# Mutations in a minibinder against MJ0128

The target was the putative protein adenylyltransferase MJ0128.

Target sequence: MKTISEIKDILRKHKKILKEKYKVKSIAIFGSYARNEQTEKSDIDILVEFYETPDYLKFFELEDYLSDLLGIKVDLVIKGAIKNPYIKKSIEEDLIYV

Starting binder sequence: SKKEEARREMRILNDFAIYLAEAGGKIVLKKKPGLSKKEQNEALLMMWKLARRAIKRVVNERNIKPNQDESPEFQSAVIAVFLKSVEEYINQ

Folding the sequences together gives this model.
Amino acid sequence: MKTISEIKDILRKHKKILKEKYKVKSIAIFGSYARNEQTEKSDIDILVEFYETPDYLKFFELEDYLSDLLGIKVDLVIKGAIKNPYIKKSIEEDLIYV
Amino acid sequence: SKKEEARREMRILNDFAIYLAEAGGKIVLKKKPGLSKKEQNEALLMMWKLARRAIKRVVNERNIKPNQDESPEFQSAVIAVFLKSVEEYINQ
């Protein structure tokens, strides 16, 4: 089970590829991993912002790329996609930017 | 433009996922009355994740191209996968 520090290091090392290939502008971790409440079965929640919005085939490709890179199932969320104010606030309280 | 089409298609799928998540949330609250506010928020986030996973599964299984995501056939397939996932969540 990876720690938040290990995950941040992996993402930081690949930040150039994320920007150049996938147009990622910012990337942040939230949810159980950000709160250090994860288990071995936990998915990792990642919030992403793009310079250019991908189509969803490319979006799902990125989600799979990150899952492979981290060895953890990734749930990728586009910044602004969640409109529910309570969920939005909960996410914003947990954010750890890379 | 292709950029405008990509933004539109992502918005359409995101709106569909939000709609499904809200519907799933109502199902969970009906079946599990008495959840705290924190638990309700966690369930709604899980419903959103299940909706996105259902969309991804149907897109991948049917090789749906971005501009085909509004058909009744696509939407019905996603709803079926999603509702099964909600039932499994409730019964665990």

All structures and effects on binding described here were computed rather than measured, and these predictions may be mistaken.

1. K37D+V59L underperformed the starting design by a wide margin in silico. In the binder's second helix, Lys37 had rested against target Tyr86, and Val59 against target Tyr56 and Phe60. The variant could not be placed reliably on the target. Aspartate may have offered too little hydrocarbon for an aromatic ring, or leucine may have been the wrong shape, but the two effects could not be separated. The start remained the baseline.

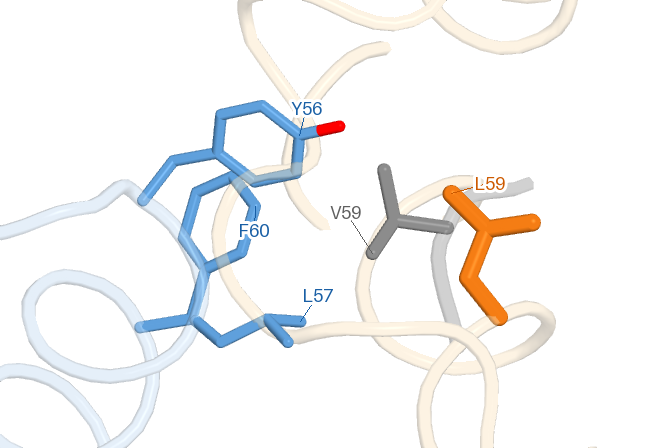
V59L laid onto the earlier design's pose near target Tyr56, Leu57 and Phe60, with the old side chain gray, the new one orange and target residues blue. Throughout, dashed lines are the polar contacts of just the one model drawn; a bond that most other predictions lack is treated as absent in the text.

2. K56L+P66A also underperformed badly in silico, gave no trustworthy pose and was dropped. Binder Lys56 had lain against target Phe60 while forming salt bridges with target Glu63 and Asp64. Leucine could supply the hydrocarbon but not the charge, a plausible cause of the decline. Binder Pro66 had only grazed target Tyr56, although replacing it may also have loosened its loop.

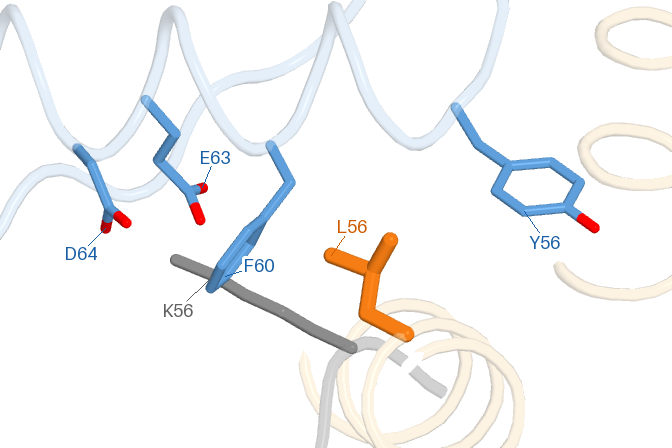
K56L with target Tyr56, Phe60, Glu63 and Asp64.

3. L13I+I64M performed about level with the baseline in silico and was not kept. Ile13, in the binder's first helix, met target Tyr56 as leucine had, and loop residue 64 stayed at the fringe of the same tyrosine. A hydrogen bond from binder Asn14 to the backbone of target Ala81 disappeared at no evident cost.

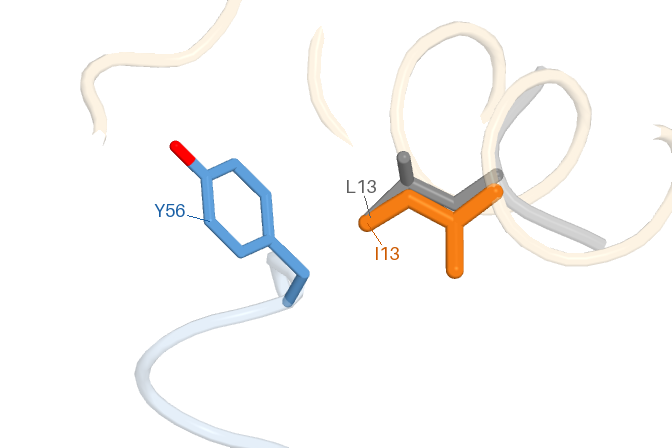
L13I beside target Tyr56.

4. K37F outperformed the baseline in silico and was carried forward. Both side chains lay against target Tyr86, so the partner was unchanged. The likely advantage was that a phenyl ring offers tyrosine a broader, less flexible surface than lysine does, with no charge to keep solvated.

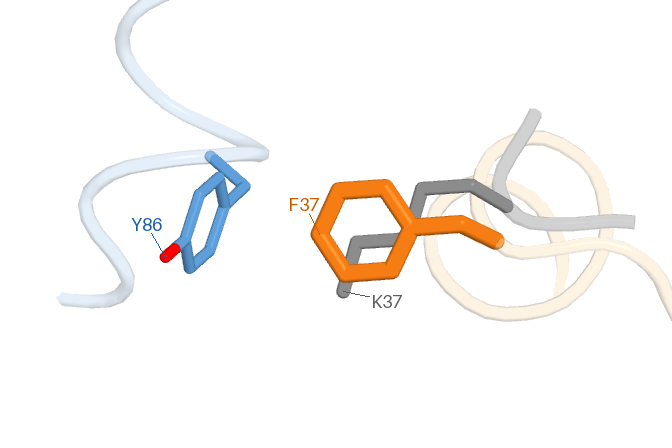
K37F beside target Tyr86.

5. With L13F+L44M+K56R, the design underperformed in silico, and the baseline stood. Binder Phe13 reached beyond target Tyr56 to Phe59 and Phe60, Met44 stayed on target Ile87, and Arg56 preserved the lysine's packing and salt bridges. Binder Met10 and Asp69 also gained contacts, while Asn14 lost its hold on target Ala81. These changes did not clearly explain the result, but a busier interface was evidently no guarantee of a better one.

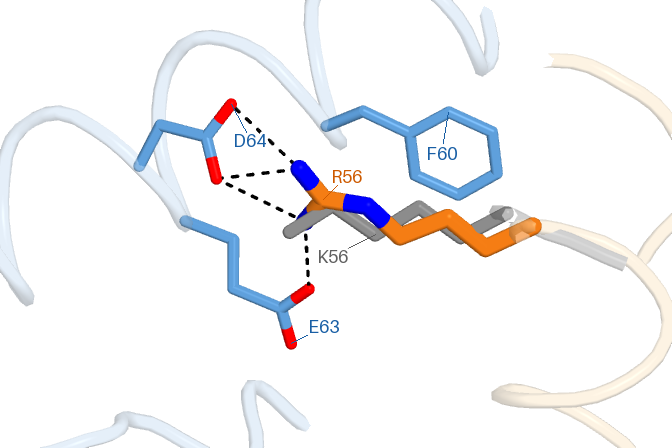
K56R with target Phe60, Glu63 and Asp64.

6. A6K+E22D+P66N underperformed severely in silico and was discarded. Binder Ala6 had fitted against target Asp55, and in this baseline Pro66 sat against target Tyr56. Their replacements only brushed that stretch, and Lys6 formed no salt bridge with Asp55. Binder position 22 had no stable contact either way, though aspartate is a poorer helix former than glutamate. Looser packing and a less stable helix could both have contributed.

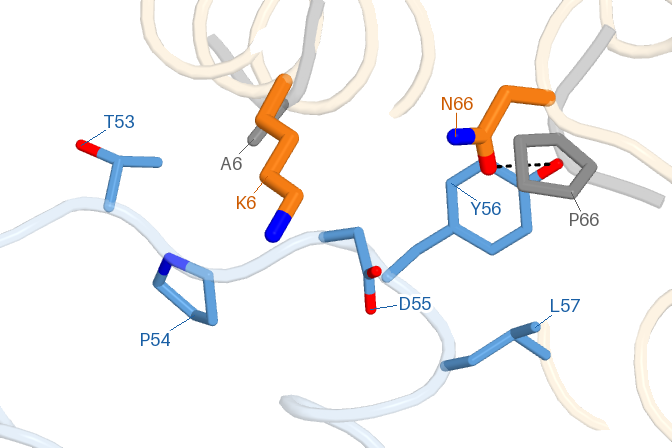
A6K and P66N near the target stretch from Thr53 to Leu57.

7. A6K+E9A underperformed the baseline in silico and was set aside. Binder Lys6 again failed to settle against target Asp55, and Ala9 scarcely reached the target Tyr56 that glutamate had leaned on. The salt bridge from binder Lys3 to target Glu52 went too, as did the Asn14 hydrogen bond. Its presence in two losing variants cast suspicion on Lys6, perhaps too bulky here, although it was never tested alone.

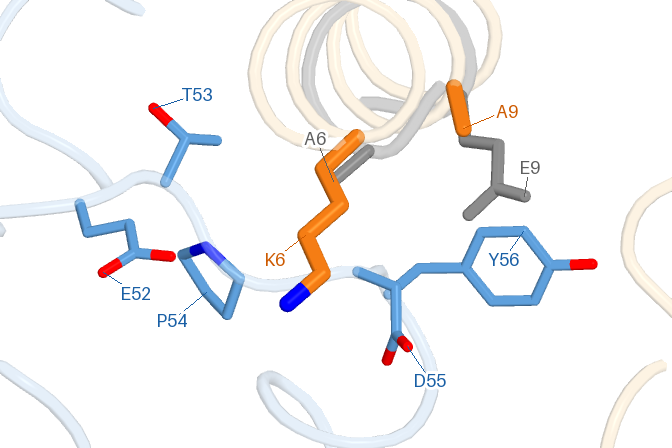
A6K and E9A near the target stretch from Glu52 to Tyr56.

8. W48I+I64Y+K65M made little difference in silico, leaving the baseline in place. Binder Trp48 had covered target Val77, Ala81 and Ile82, whereas isoleucine retained only Ile82. In the binder's loop, Tyr64 remained peripheral, and Met65 lacked the backbone hydrogen bond that Lys65 had made to target Tyr56. The large tryptophan thus seemed less important than its footprint suggested.

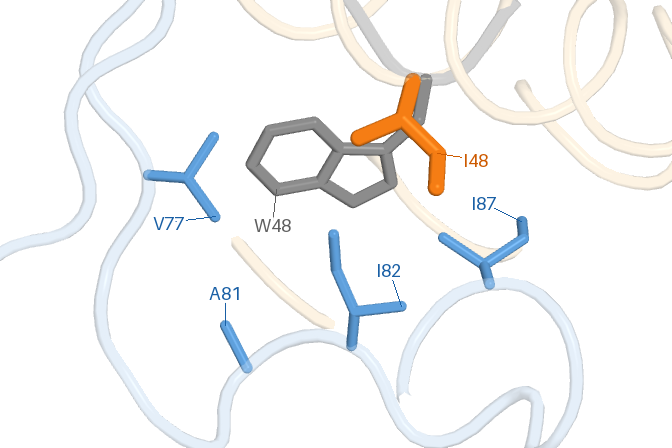
W48I with target Val77, Ala81, Ile82 and Ile87.

9. N41I+L45M+W48S, all in the second helix, outperformed in silico and became the baseline. Binder Ile41 packed against target Tyr86, which asparagine had merely skimmed, and Met45 kept the contact with target Ile87. Ser48 gave up nearly all of the tryptophan's packing. Binder Lys49 gained a salt bridge to target Asp43, while Arg53 lost its bridge to target Asp75. Better nonpolar cover for Tyr86 was a reasonable explanation, but no mutation was isolated.

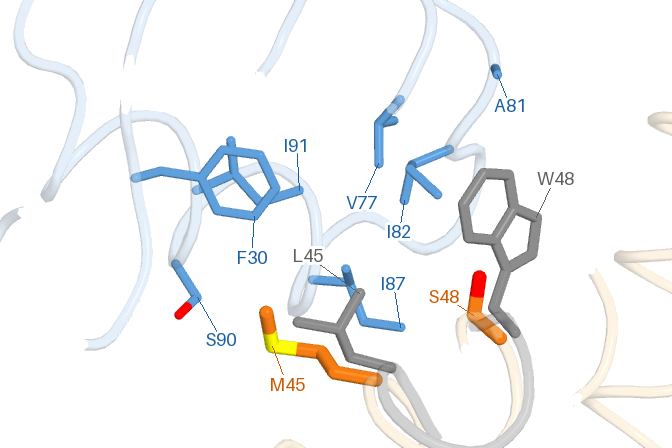
L45M and W48S with target residues including Phe30, Val77, Ile82 and Ile87.

10. L13M roughly matched the baseline in silico and was not adopted. Methionine lay against target Tyr56, as leucine and isoleucine had, suggesting that this position accepted various medium-sized aliphatic side chains. Binder Asn14 lost contact with target Ala81 without an apparent penalty.

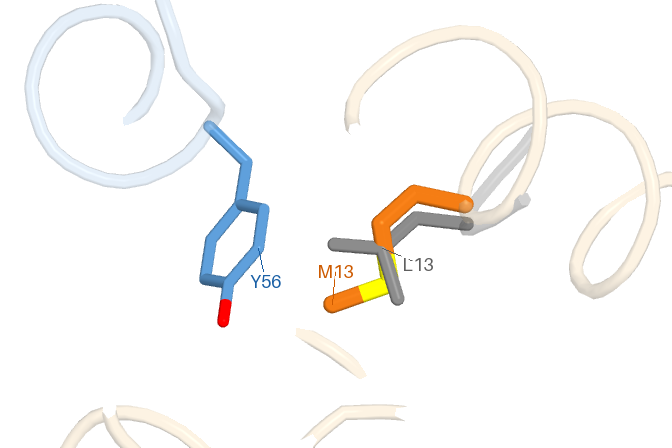
L13M beside target Tyr56.

11. The pair R52G+R53Y underperformed heavily in silico, yielded no dependable placement and was rejected. Binder Arg52 and Arg53 had formed salt bridges with target Asp75 and Asp43, respectively. Removing both charges probably cost more than any relief of the repulsion between Arg53 and target Lys73. Glycine may also have destabilized the second helix.

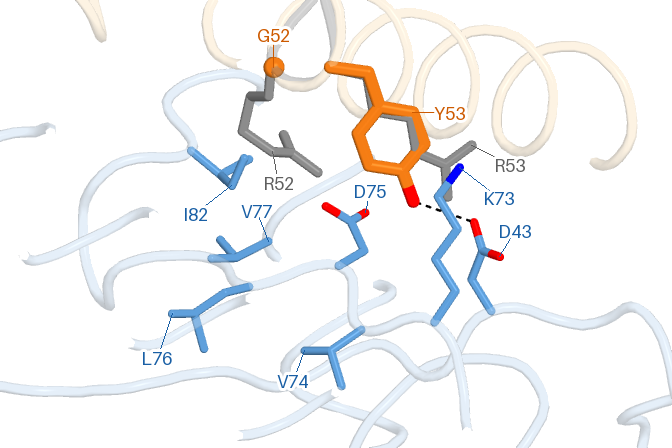
R52G and R53Y with target residues including Asp43, Lys73 and Asp75.

12. S48V+P66V underperformed in silico, so the baseline was retained. Binder Val48 remained as marginal to target Ile82 as serine had been, while Val66 kept the packing on target Tyr56 and added a backbone hydrogen bond to it. Elsewhere, target Asp75 switched partners from binder Arg52 to Arg53, and Lys49 stopped packing against target Asp43. The local contacts did not account for the decline; losing proline's rigidity was one possibility.

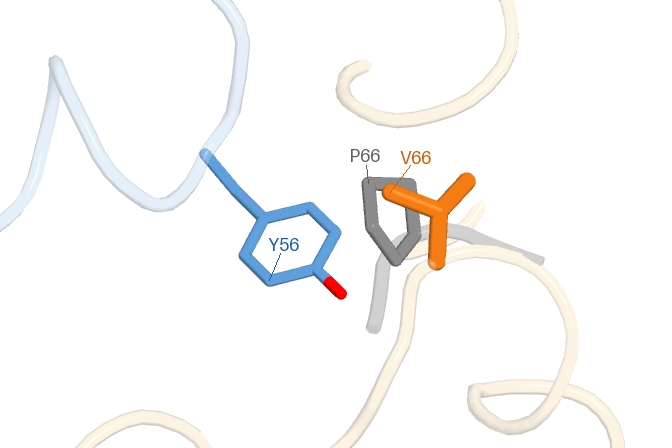
P66V beside target Tyr56.

13. I18V+R52L likewise underperformed in silico and went no further. The shorter Val18 largely withdrew from target Lys83, and Leu52 exchanged the salt bridge with target Asp75 for glancing contact with target Phe60 and Leu76. Binder Arg53 picked up Asp75 and Ile55 reached Phe60, but Lys49 lost target Asp43. Together with variant 11, this suggested a preference for positive charge at position 52, though both variants carried another mutation.

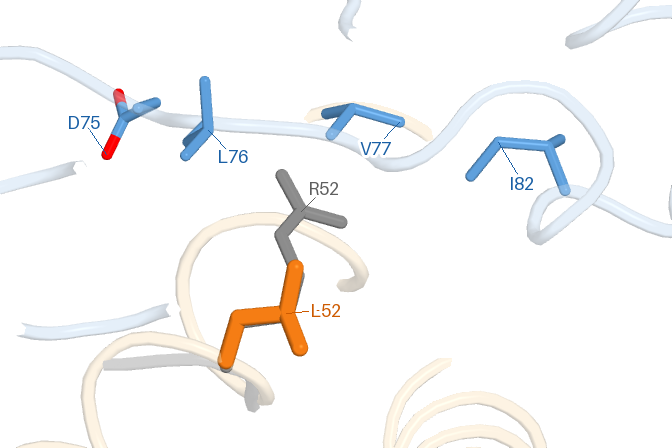
R52L with target Asp75, Leu76, Val77 and Ile82.

14. F37R came out about even with the baseline in silico, and Phe37 stayed. Arginine lay against target Tyr86 and also hydrogen bonded to it. Its flat guanidinium group can stack on a ring much as phenylalanine does, so the earlier gain over lysine may have reflected shape more than the removal of charge.

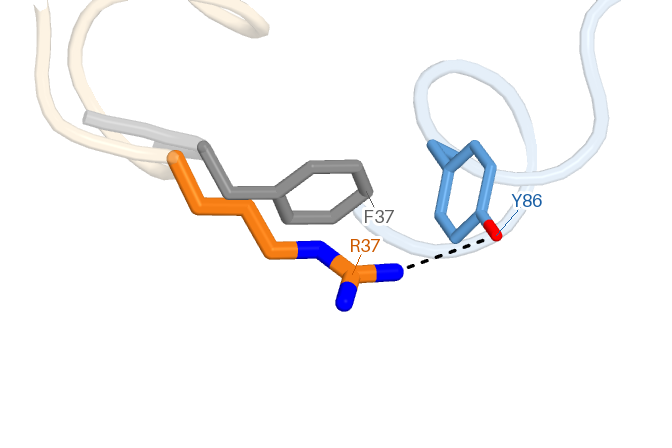
F37R beside target Tyr86.

15. Combining I18N+V59I gave a variant that outperformed the baseline in silico and replaced it. Binder Asn18 kept the contact with target Lys83 and hydrogen bonded to the backbone of target Ala81, which Asn14 released. Binder Glu22 gained a hydrogen bond to target Asn84. On the second helix, Ile59 offered slightly more hydrocarbon to target Tyr56 and Phe60. The gain could have come from the polar fit, the fuller packing or both.

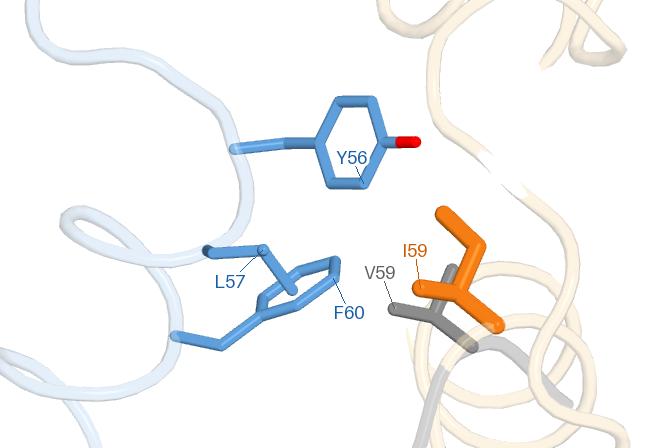
V59I with target Tyr56, Leu57 and Phe60.

16. N60L+D69L outperformed in silico, and both mutations entered the baseline. Binder Asn60 and Asp69 had hovered at the edges of target Phe60 and Tyr56, respectively, and each leucine now packed against the corresponding ring. Nonpolar side chains pay less to shed water than amides or carboxylates, which probably suited this aromatic patch. How the benefit was shared remained unknown.

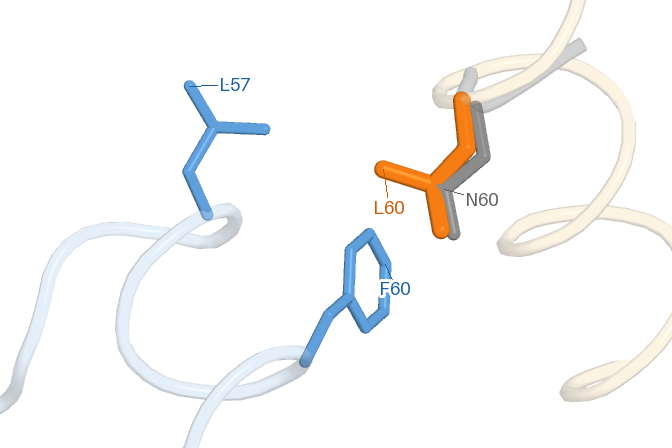
N60L with target Leu57 and Phe60.

17. F37K+M45I+I59V left performance essentially unchanged in silico and was not taken up. Binder Lys37 only skimmed target Tyr86, and Ile45 kept target Ile87 but lost the methionine's contact with target Phe30. Val59 still met target Tyr56 and Phe60, although binder Leu60 slipped off the latter. The thinner packing did not explain the tie, which cautioned against treating Phe37, Met45 or Ile59 as indispensable.

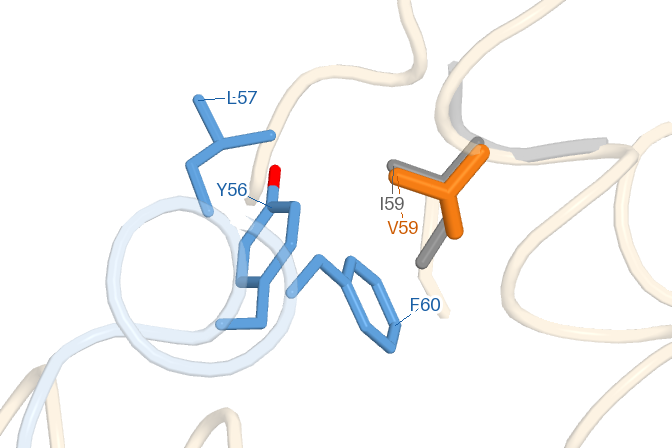
I59V with target Tyr56, Leu57 and Phe60.

18. E5R+E9A was on a par with the baseline in silico, and neither mutation was kept. Binder position 5 made no lasting contact with either charge. Ala9 this time packed against target Tyr56, and binder Met10 added contacts with target Pro54 and Ile78. Tolerance of E9A here pointed further toward A6K as the problem in variant 7, although the baseline had since changed.

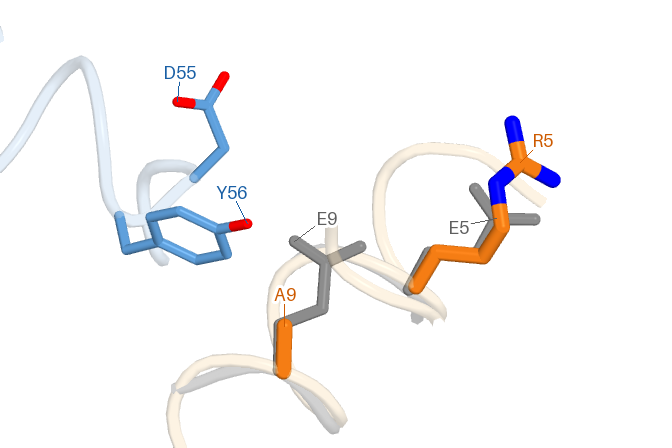
E5R and E9A with target Asp55 and Tyr56.

19. E22P+I59M+L69R greatly underperformed in silico and was discarded. Binder Pro22 lost the hydrogen bond to target Asn84 and, lacking a backbone amide hydrogen, probably distorted the first helix. Consistent with that, Leu13 left target Tyr56 and Asn18 lost a hydrogen bond to the backbone of target Lys83. Binder Arg69 also abandoned Tyr56, while Met59 kept its aromatic partners. The damage could not be assigned to one mutation.

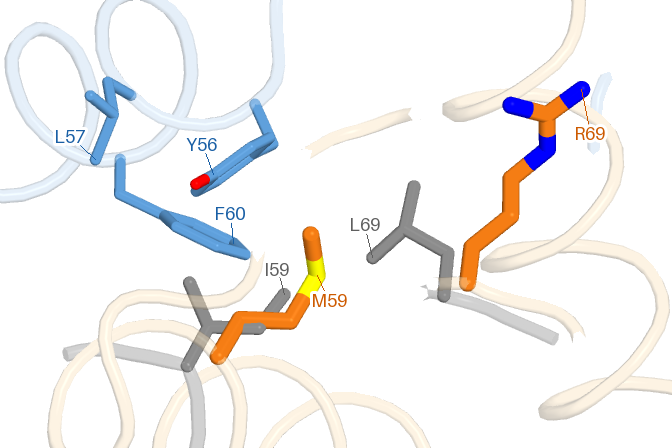
I59M and L69R with target Tyr56, Leu57 and Phe60.

The best design overall was variant 16, which carried I18N+K37F+N41I+L45M+W48S+V59I+N60L+D69L. It far outperformed the start in silico, and its interface was predicted with confidence.

Final binder sequence: SKKEEARREMRILNDFANYLAEAGGKIVLKKKPGLSFKEQIEALMMMSKLARRAIKRVILERNIKPNQLESPEFQSAVIAVFLKSVEEYINQ

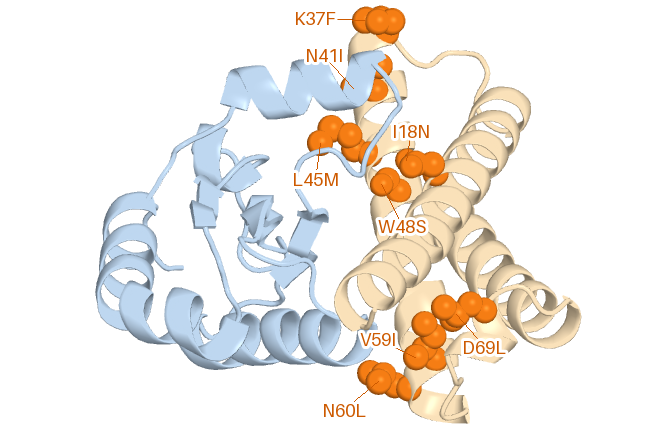
The whole final complex, with the target pale blue, the binder pale orange and side chains that differ from the start as orange spheres.

Against this target, the predictions favored nonpolar cover for two aromatic patches. Target Tyr56 and Phe60 were well served by medium-sized aliphatic side chains at binder positions 13, 59, 60 and 69, with proline at 66. Around target Tyr86 and Ile87, the favored arrangement was a flat side chain, phenylalanine or arginine, at binder position 37 and hydrophobic ones at 41, 44 and 45. Position 48 could be as small as serine.

The predictions also favored positive charge opposite the target's acids: binder Lys49, Arg52 and Arg53 facing target Asp43, Asp45 and Asp75, and binder Lys56 facing target Glu63 and Asp64. Hydrogen-bonding side chains at binder positions 18 and 22 suited the target loop from Ala81 to Asn84, and a small residue suited position 6. The changes to avoid, inferred from combined mutations, were removing the charge at 52 or 56, placing aspartate at 37 or lysine at 6, replacing Pro66, and putting glycine or proline into the interface helices.